# Refining a minibinder against a Cof subfamily hydrolase

The target is a Bacteroidota Cof subfamily protein of the haloacid dehalogenase superfamily. The site spans two helices and nearby loops, including the end of the chain.

Target sequence: MDYRKKIGLVATDLDGTLLRRDHTISKEDWEMLEFLGEHDIIRVVATGRNFRKVKEVIPDHAPFDYVAFSSGAGIYDCRTNELLYKQNIPQDTVNTIVAQLMDKRLNFYLFRGIPENSYCWYYRGETICAEFERYYANHHEYASLLPDSGKLDDDACQFLVIFETTAEYLQLKHELEEHFDDIKVLRATSPLETGYVWMEIFHKEVSKGNAIKYICDLHKVPHQSTFSIGNDYNDTELLDFTSISYLVENGPEDMKPKYLKAPSNEESGFSYSIKNHLF

Starting minibinder, 91 residues: MSDFRISDAKLRAVEEAERKMRKRNGGFSLSRKERREIRREGFSPEEEDKLRELFNELIEMDPEDRAEILSKLPLAALDFLLDLYDEYVRR

This is the structural model for those sequences.
């Protein structure tokens, strides 16, 4: 007789996973979140959004226990209103990467260190990138031109580099990972649904998976009782960490063979997937 | 597998009673005692016995078959079944 273990922690991505296209949580998923809390199951958001952008889509009363924001670079405790964890890229590494990107004349954004990582610098390189300009138009209030020196006097949370092709992304990823021992390069699908490839650069200890491990250690949640659901390449370490791992139908086709299959974010895939494993 | 069903209307009534109590509590989670009381008022003794029979069948099933059934159940039934599971694993 083979019984499934009770889930002790549920981690979910937001955009394209828990959130519908209109940035709402379905009634069914909201009720599942309440249900999970009533059964002492820890509820964690694991998102690429910085905390300001989380607050733009998640109501203050949403039934979560933790938010792992900026892809796990920070962890916020929703019940105490405390920042529990932060991991920035050290200043020397930041400045070396900036010099390399400027030398290549690439467009990029550089986000300030947590907790101020809603603010960024931008640099326009040699070519015009439409997606870079769309991001700028939507975020210019929080963006400043990178200093001409290309040298900053503080740590930073992350870089964002936007490519038209996977090949360009992979080339820079290989170069960066050969030169730097303390960074991690993550891929994301454009949140603007444009087909561009987003490169995010963080400190090497940053991941959604490490953030969930941190919370599991804090609460002594056994690995066999961990559940996650995601929709994108930047969920890979989250999905690989947890014992029960779902990818929503709207996720990338090349990720689908690796994980359990959930209905789409428009079909309350969060609730469906959790029900499969309640015991 | 048992072919038991609690009527959809009764299940929705239990779920609505839970929603109303959460609103009265200012959105706070219901205690296990509060949930049991709502179920006792919403389910007949015969319906509770059918849920216990279903639980006993689910425990014996292969995980894939169990998952398919659980995925189709409303939260009021799952709440009852999960309370039984918690008791089962404490042994």
């Amino acid at each position: 007789m083979d019984y499934r273990k009770k889930i002790g922690l549920v981690a979910t991505d937001l955009d394209g996973t828990l959130l519908r296209r209109d940035h709402t949580i379905s009634k069914e998923d909201w009720e599942m979140l309440e249900f999970l809390g009533e059964h002492d199951i820890i509820r964690v958001v694991a998102t690429g959004r910085n905390f300001r952008k989380v607050k733009e889509v998640i109501p203050d009363h949403a039934p979560f226990d933790y938010v792992a924001f900026s892809s796990g670079a920070g962890i916020y405790d929703c019940r105490t209103n405390e920042l529990l964890y932060k991991q920035n890229i050290p200043q020397d590494t930041v400045n070396t990467i900036v010099a390399q990107l400027m030398d290549k004349r690439l467009n990029f954004y550089l986000f300030r260190g947590i907790p101020e990582n809603s603010y960024c610098w931008y640099y326009r390189g040699e070519t015009i990138c439409a997606e870079f300009e769309r991001y700028y138009a939507n975020h210019h209030e929080y963006a400043s031109l990178l200093p001409d020196s290309g040298k900053l006097d503080d740590d930073a949370c992350q870089f964002l580099v936007i490519f038209e092709t996977t090949a360009e992304y992979l080339q820079l990823k290989h170069e960066l990972e050969e030169h730097f021992d303390d960074i991690k390069v993550l891929r994301a699908t454009s949140p603007l649904e444009t087909g561009y490839v987003w490169m995010e650069i963080f400190h090497k200890e940053v991941s959604k998976g490490n953030a969930i491990k941190y919370i599991c250690d804090l609460h002594k949640v056994p690995h066999q009782s961990t559940f996650s659901i995601g929709n994108d390449y930047n969920d890979t370490e989250l999905l690989d960490f947890t014992s029960i791992s779902y990818l929503v139908e709207n996720g990338p086709e090349d990720m689908k063979p690796k994980y359990l299959k959930a209905p789409s974010n428009e079909e309350s895939g969060f609730s469906y997937s959790i029900k499969n494993h309640l015991f | 597998m048992s072919d038991f069903r609690i009527s959809d209307a009764k299940l929705r009534a239990v779920e609505e009673a839970e929603r109303k109590m959460r609103k009265r509590n200012g959105g706070f989670s219901l205690s296990r005692k509060e949930r049991r009381e709502i179920r006792r008022e919403g389910f007949s003794p015969e319906e509770e016995d059918k849920l216990r029979e279903l639980f006993n069948e689910l425990i014996e099933m292969d995980p894939e078959d169990r998952a398919e059934i659980l995925s189709k159940l409303p939260l009021a039934a799952l709440d009852f079944l999960l309370d039984l599971y918690d008791e089962y694993v404490r042994r």

All structures and binding effects here are computed, and none comes from experiment. Each design makes substitutions in the best binder so far, called the working design.

## 1. Ser71Leu/Leu75Phe/Asp79Ser/Tyr85Lys

Binder Ser71 touches target Tyr272, Leu75 meets target Glu31 and Phe35, Asp79 hydrogen-bonds to target His39, and Tyr85 rests against target Lys6 and Phe279. When these substitutions are introduced, predicted binding declines.

Leu71 and Phe75 reach target Lys275, Ser79 keeps its hydrogen bond, and Lys85 bonds to the backbone of target Leu278. However, binder Ile59 leaves target Phe279 and binder Leu73 loses its backbone bond to target Lys275, losses that may outweigh the gains.

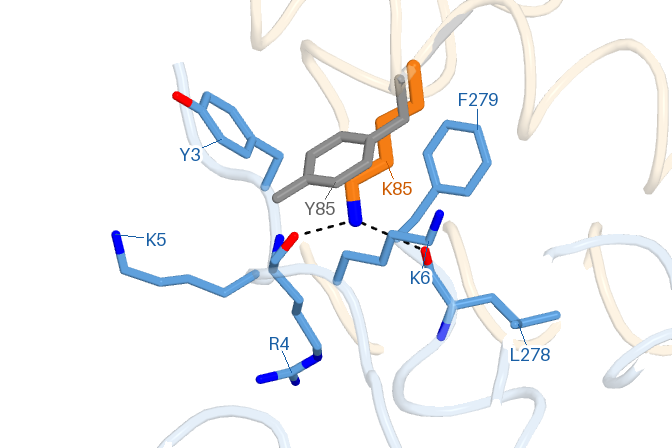
Tyr85Lys near target Lys6, Leu278 and Phe279, with the old side chain gray, the new one orange and target residues blue. Here and below, any dashes link polar atoms that lie close in one sampled model; some don't hold up in repeat predictions, and the text doesn't count them.

## 2. Leu82Tyr

Binder Leu82, on helix 5, lies against target Phe35 and His39. As a result of Leu82Tyr, predicted affinity decreases.

The tyrosine reaches target Ile41 and Phe279 and bonds to the Leu278 backbone. Meanwhile, target Phe279 loses its contact with binder Ile59 and its hydrogen bond from binder Arg66, suggesting that the larger ring disturbs its seating.

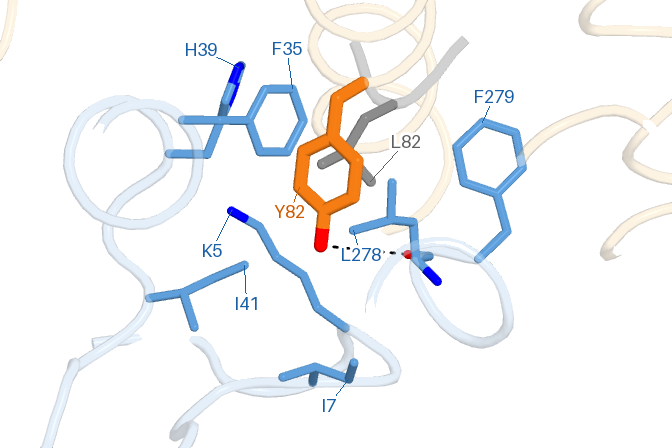
Leu82Tyr among target Phe35, His39, Ile41, Leu278 and Phe279.

## 3. Leu58Lys/Pro63Met/Leu81Phe/Asp83Met

Binder Leu58 and Leu81 press against target Phe279, Asp83 grazes target His39, and Pro63 has no stable partner. Modelled binding is greatly weakened relative to the working design.

No reliable bound arrangement emerges. Placing charge and extra bulk beside the target's phenyl ring may be responsible, though no substitution is isolated.

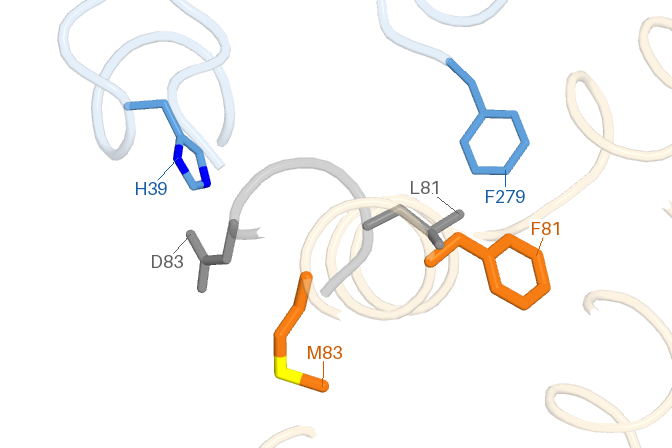
Leu81Phe/Asp83Met with target His39 and Phe279.

## 4. Glu60Asp

Binder Glu60, on helix 3, makes no lasting target contact. When Glu60Asp is introduced, predicted binding improves, and this becomes the working design.

The shorter aspartate has no stable partner either, so the contacts do not explain the gain.

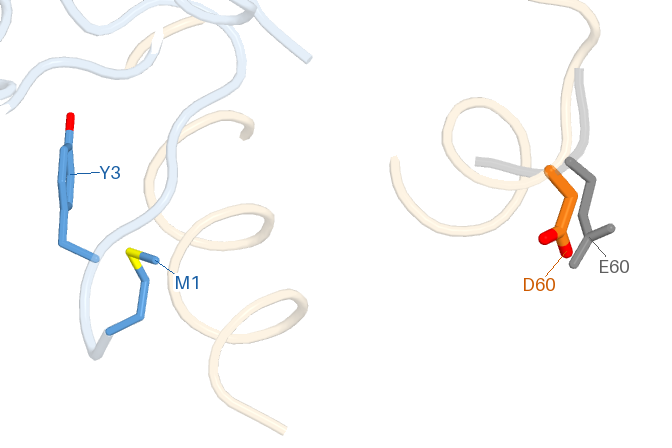
Glu60Asp with target Met1 and Tyr3.

## 5. Leu82Tyr

With Asp60 in place, binder Leu82 still touches target Phe35 and His39. As a result of the substitution, computed affinity decreases.

Tyrosine again bonds to the backbone of target Leu278, and the same Ile59 and Arg66 interactions disappear. Binder Ser71 also leaves target Tyr272. The repetition suggests that leucine better fits this space.

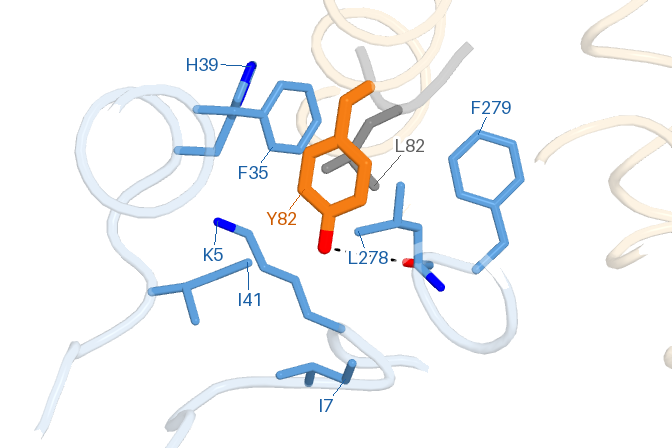
Leu82Tyr with target Lys5, Phe35, His39, Leu278 and Phe279.

## 6. Ser29Tyr

Binder Ser29 sits in a loop without a consistent target partner. With Ser29Tyr, predicted binding is much weaker than in the working design.

The ring only brushes target Gly37 and Glu38. It may add bulk without useful packing, but these contacts hardly account for so large a drop.

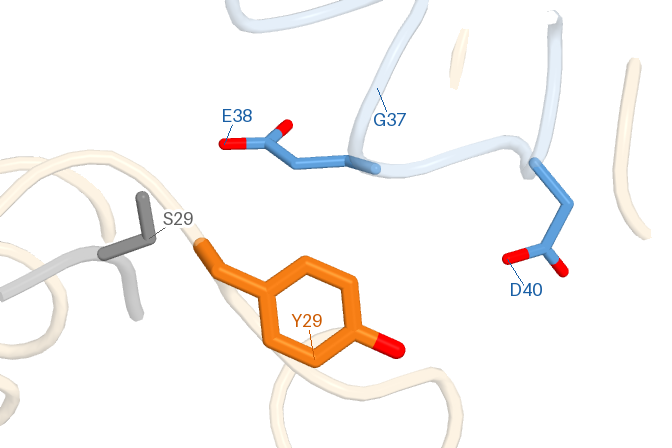
Ser29Tyr beside target Gly37, Glu38 and Asp40.

## 7. Leu75Phe

Binder Leu75, on helix 5, nestles against target Glu31, Met32 and Phe35. When Leu75Phe is introduced alone, modelled binding declines sharply.

Phenylalanine keeps those partners and adds target Glu28 and Lys275. Touching more residues need not mean fitting better, and the rigid ring probably suits this spot less well than branched leucine.

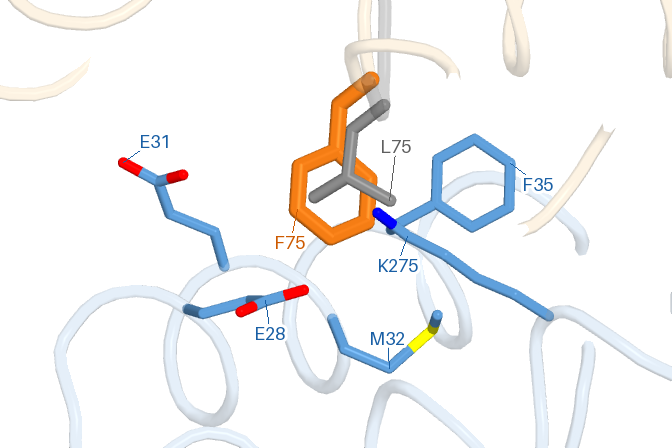
Leu75Phe among target Glu28, Glu31, Met32, Phe35 and Lys275.

## 8. Arg19Glu/Leu75Glu/Asp79Glu

Binder Arg19 has no steady partner, Leu75 touches target Glu31, Met32 and Phe35, and Asp79 bonds to target His39 near Glu38. As a result of these substitutions, predicted affinity decreases steeply.

The binder cannot be placed with confidence. Plausibly, Glu75 sacrifices hydrophobic packing while the added negative charge repels the acidic target helix.

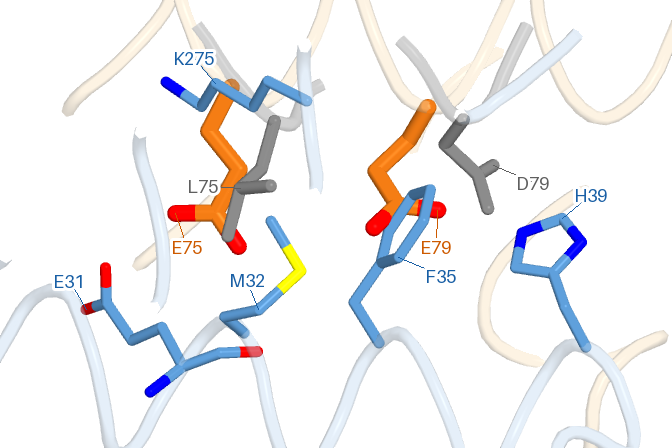
Leu75Glu/Asp79Glu laid onto the earlier design's pose, near target Glu31, Phe35 and His39.

## 9. Glu15Lys/Glu18Lys/Ser29Tyr/Ser71Gln

Binder Glu15 and Glu18, on helix 1, lack stable contacts, as does Ser29, while Ser71 on helix 4 touches target Tyr272. Predicted binding is improved relative to the working design, and all four substitutions carry forward.

Lys15 and Lys18 form salt bridges with target Glu31 and Glu38, respectively. Gln71 hydrogen-bonds to target Asn276 and the Tyr272 backbone, and Tyr29 leans on target Gly37. Binder Arg32 and Arg35 lose their salt bridges, and Leu73 its backbone bond. Complementary charge and glutamine's longer polar reach probably compensate, since Ser29Tyr alone is unfavorable.

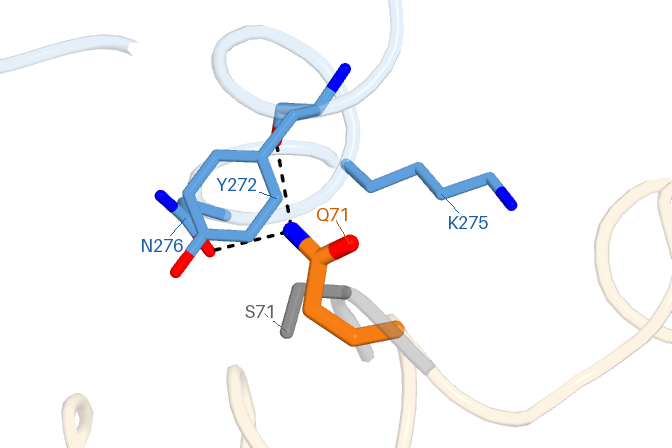
Ser71Gln with target Tyr272, Lys275 and Asn276.

## 10. Lys18Leu/Tyr29Arg/Leu70Arg/Leu73Ser

Binder Lys18 pairs with target Glu38, Tyr29 touches target Gly37, Leu70 flanks target Phe279, and Leu73 skims target Lys275. When these substitutions are introduced, expected binding declines severely.

No dependable pose is found. Removing a salt bridge and putting charge beside target Phe279 could both contribute.

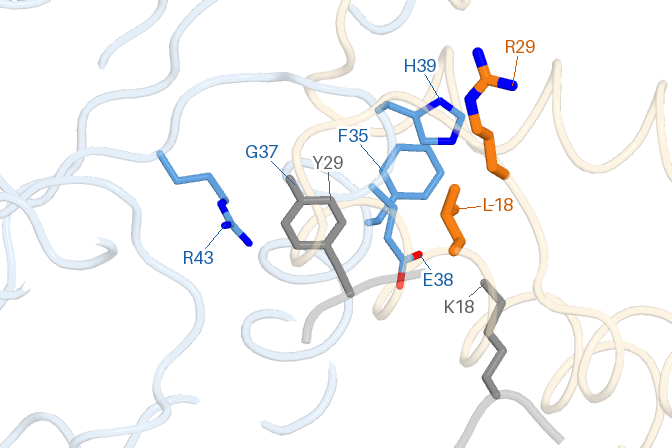
Lys18Leu/Tyr29Arg laid onto the earlier design's pose, near target Gly37, Glu38 and Arg43.

## 11. Tyr29Ala/Lys33Ala/Arg90Lys

Binder Tyr29 contacts target Gly37, Lys33 has no regular partner, and Arg90 just reaches target Arg4. As a result of these substitutions, predicted affinity increases, giving a new working design.

Ala29 settles against target Glu38, while contacts at the other two positions are unchanged. Relieving bulk in the loop would agree with design 6, but its share of the gain is unknown.

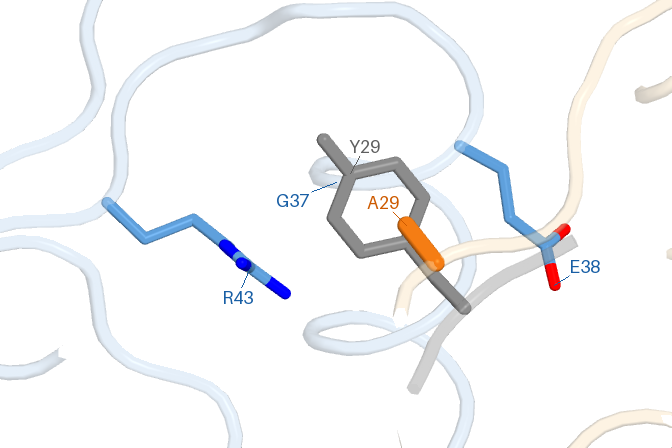
Tyr29Ala near target Gly37, Glu38 and Arg43.

## 12. Ile59Met/Leu75Phe/Asp86Arg

Binder Ile59 touches target Phe279, Leu75 meets target Glu31 and Phe35, and Asp86 forms a salt bridge with target Lys5. Computed binding is weakened relative to the working design.

Met59 keeps its partner, Phe75 spreads as before, and Arg86 trades the salt bridge for hydrogen bonds to target His39. Binder Arg66 loses its bond to target Phe279. Design 7 makes Phe75 a likely contributor.

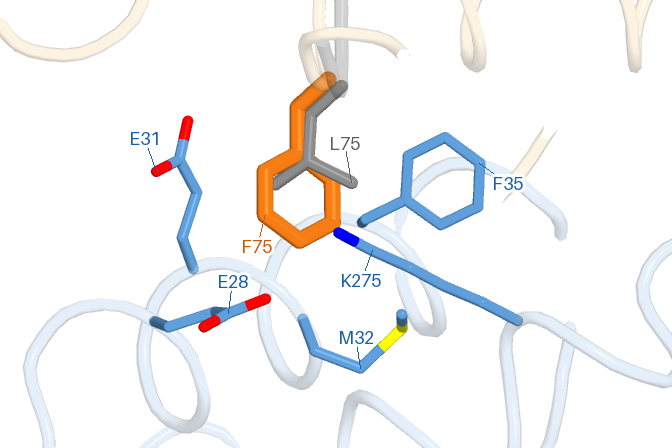
Leu75Phe beside target Glu28, Glu31, Met32, Phe35 and Lys275.

## 13. Arg22Gln

Binder Arg22, on helix 1, forms salt bridges with target Glu34 and Glu38. When Arg22Gln is introduced, predicted binding declines sharply.

Neutral glutamine retains only a glancing contact with target Glu38. This single substitution strongly suggests that arginine's charge and reach matter here.

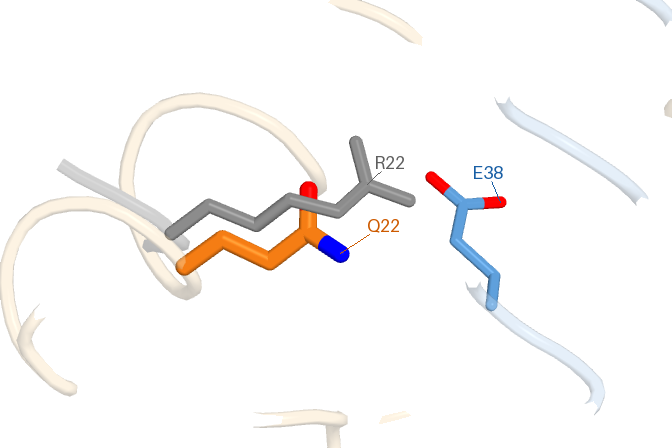
Arg22Gln near target Glu38, with the old binder laid onto the new pose.

## 14. Leu78Tyr/Asp83Thr/Asp86Ser

Binder Leu78 sits among target Phe35, Lys275 and Leu278, Asp83 brushes target His39, and Asp86 pairs with target Lys5. As a result of these substitutions, modelled affinity decreases greatly.

Tyr78 reaches target Phe279 and bonds to the Lys275 backbone, Thr83 has no stable partner, and Ser86 touches target Arg4. Binder Ile59 and Ala67 lose target Phe279 and Asn276, respectively. Crowding and the missing salt bridge are both plausible causes.

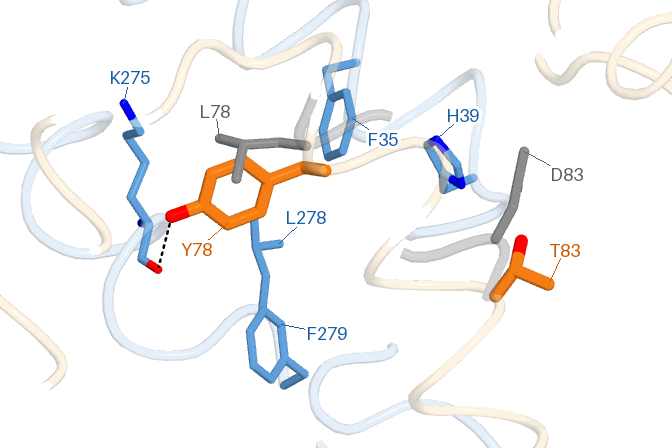
Leu78Tyr/Asp83Thr with target Phe35, His39, Lys275, Leu278 and Phe279.

## What this target wants

Design 11 is the best overall, with far better predicted binding than the start. It carries Glu15Lys/Glu18Lys/Ser29Ala/Lys33Ala/Glu60Asp/Ser71Gln/Arg90Lys.

Final sequence: MSDFRISDAKLRAVKEAKRKMRKRNGGFALSRAERREIRREGFSPEEEDKLRELFNELIDMDPEDRAEILQKLPLAALDFLLDLYDEYVKR

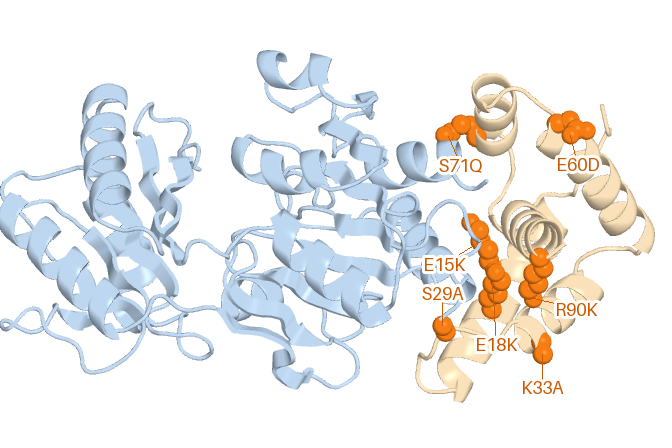
The final complex, with the target pale blue, the binder pale orange and side chains that differ from the start as orange spheres.

The predictions favor a hydrophobic pocket for the target's terminal Phe279, lined by binder Phe55, Leu58, Ile59, Leu70, Leu81 and Tyr85, with Arg66 bonding to the target backbone. Beside it, they favor leucines at binder positions 75, 78 and 82 against target Phe35.

Around this core, they favor positive residues at binder positions 15, 18 and especially 22, facing target Glu31, Glu34 and Glu38. The best design also has a small residue at 29, aspartate at 60, and polar partners at 71, 79 and 86 for target Asn276, His39 and Lys5.

The predictions argue against aromatic replacements for the leucines on target Phe35, new charges in the hydrophobic core, and loss of binder Arg22. Extra contacts are a poor guide when they come at the expense of the existing fit around target Phe279.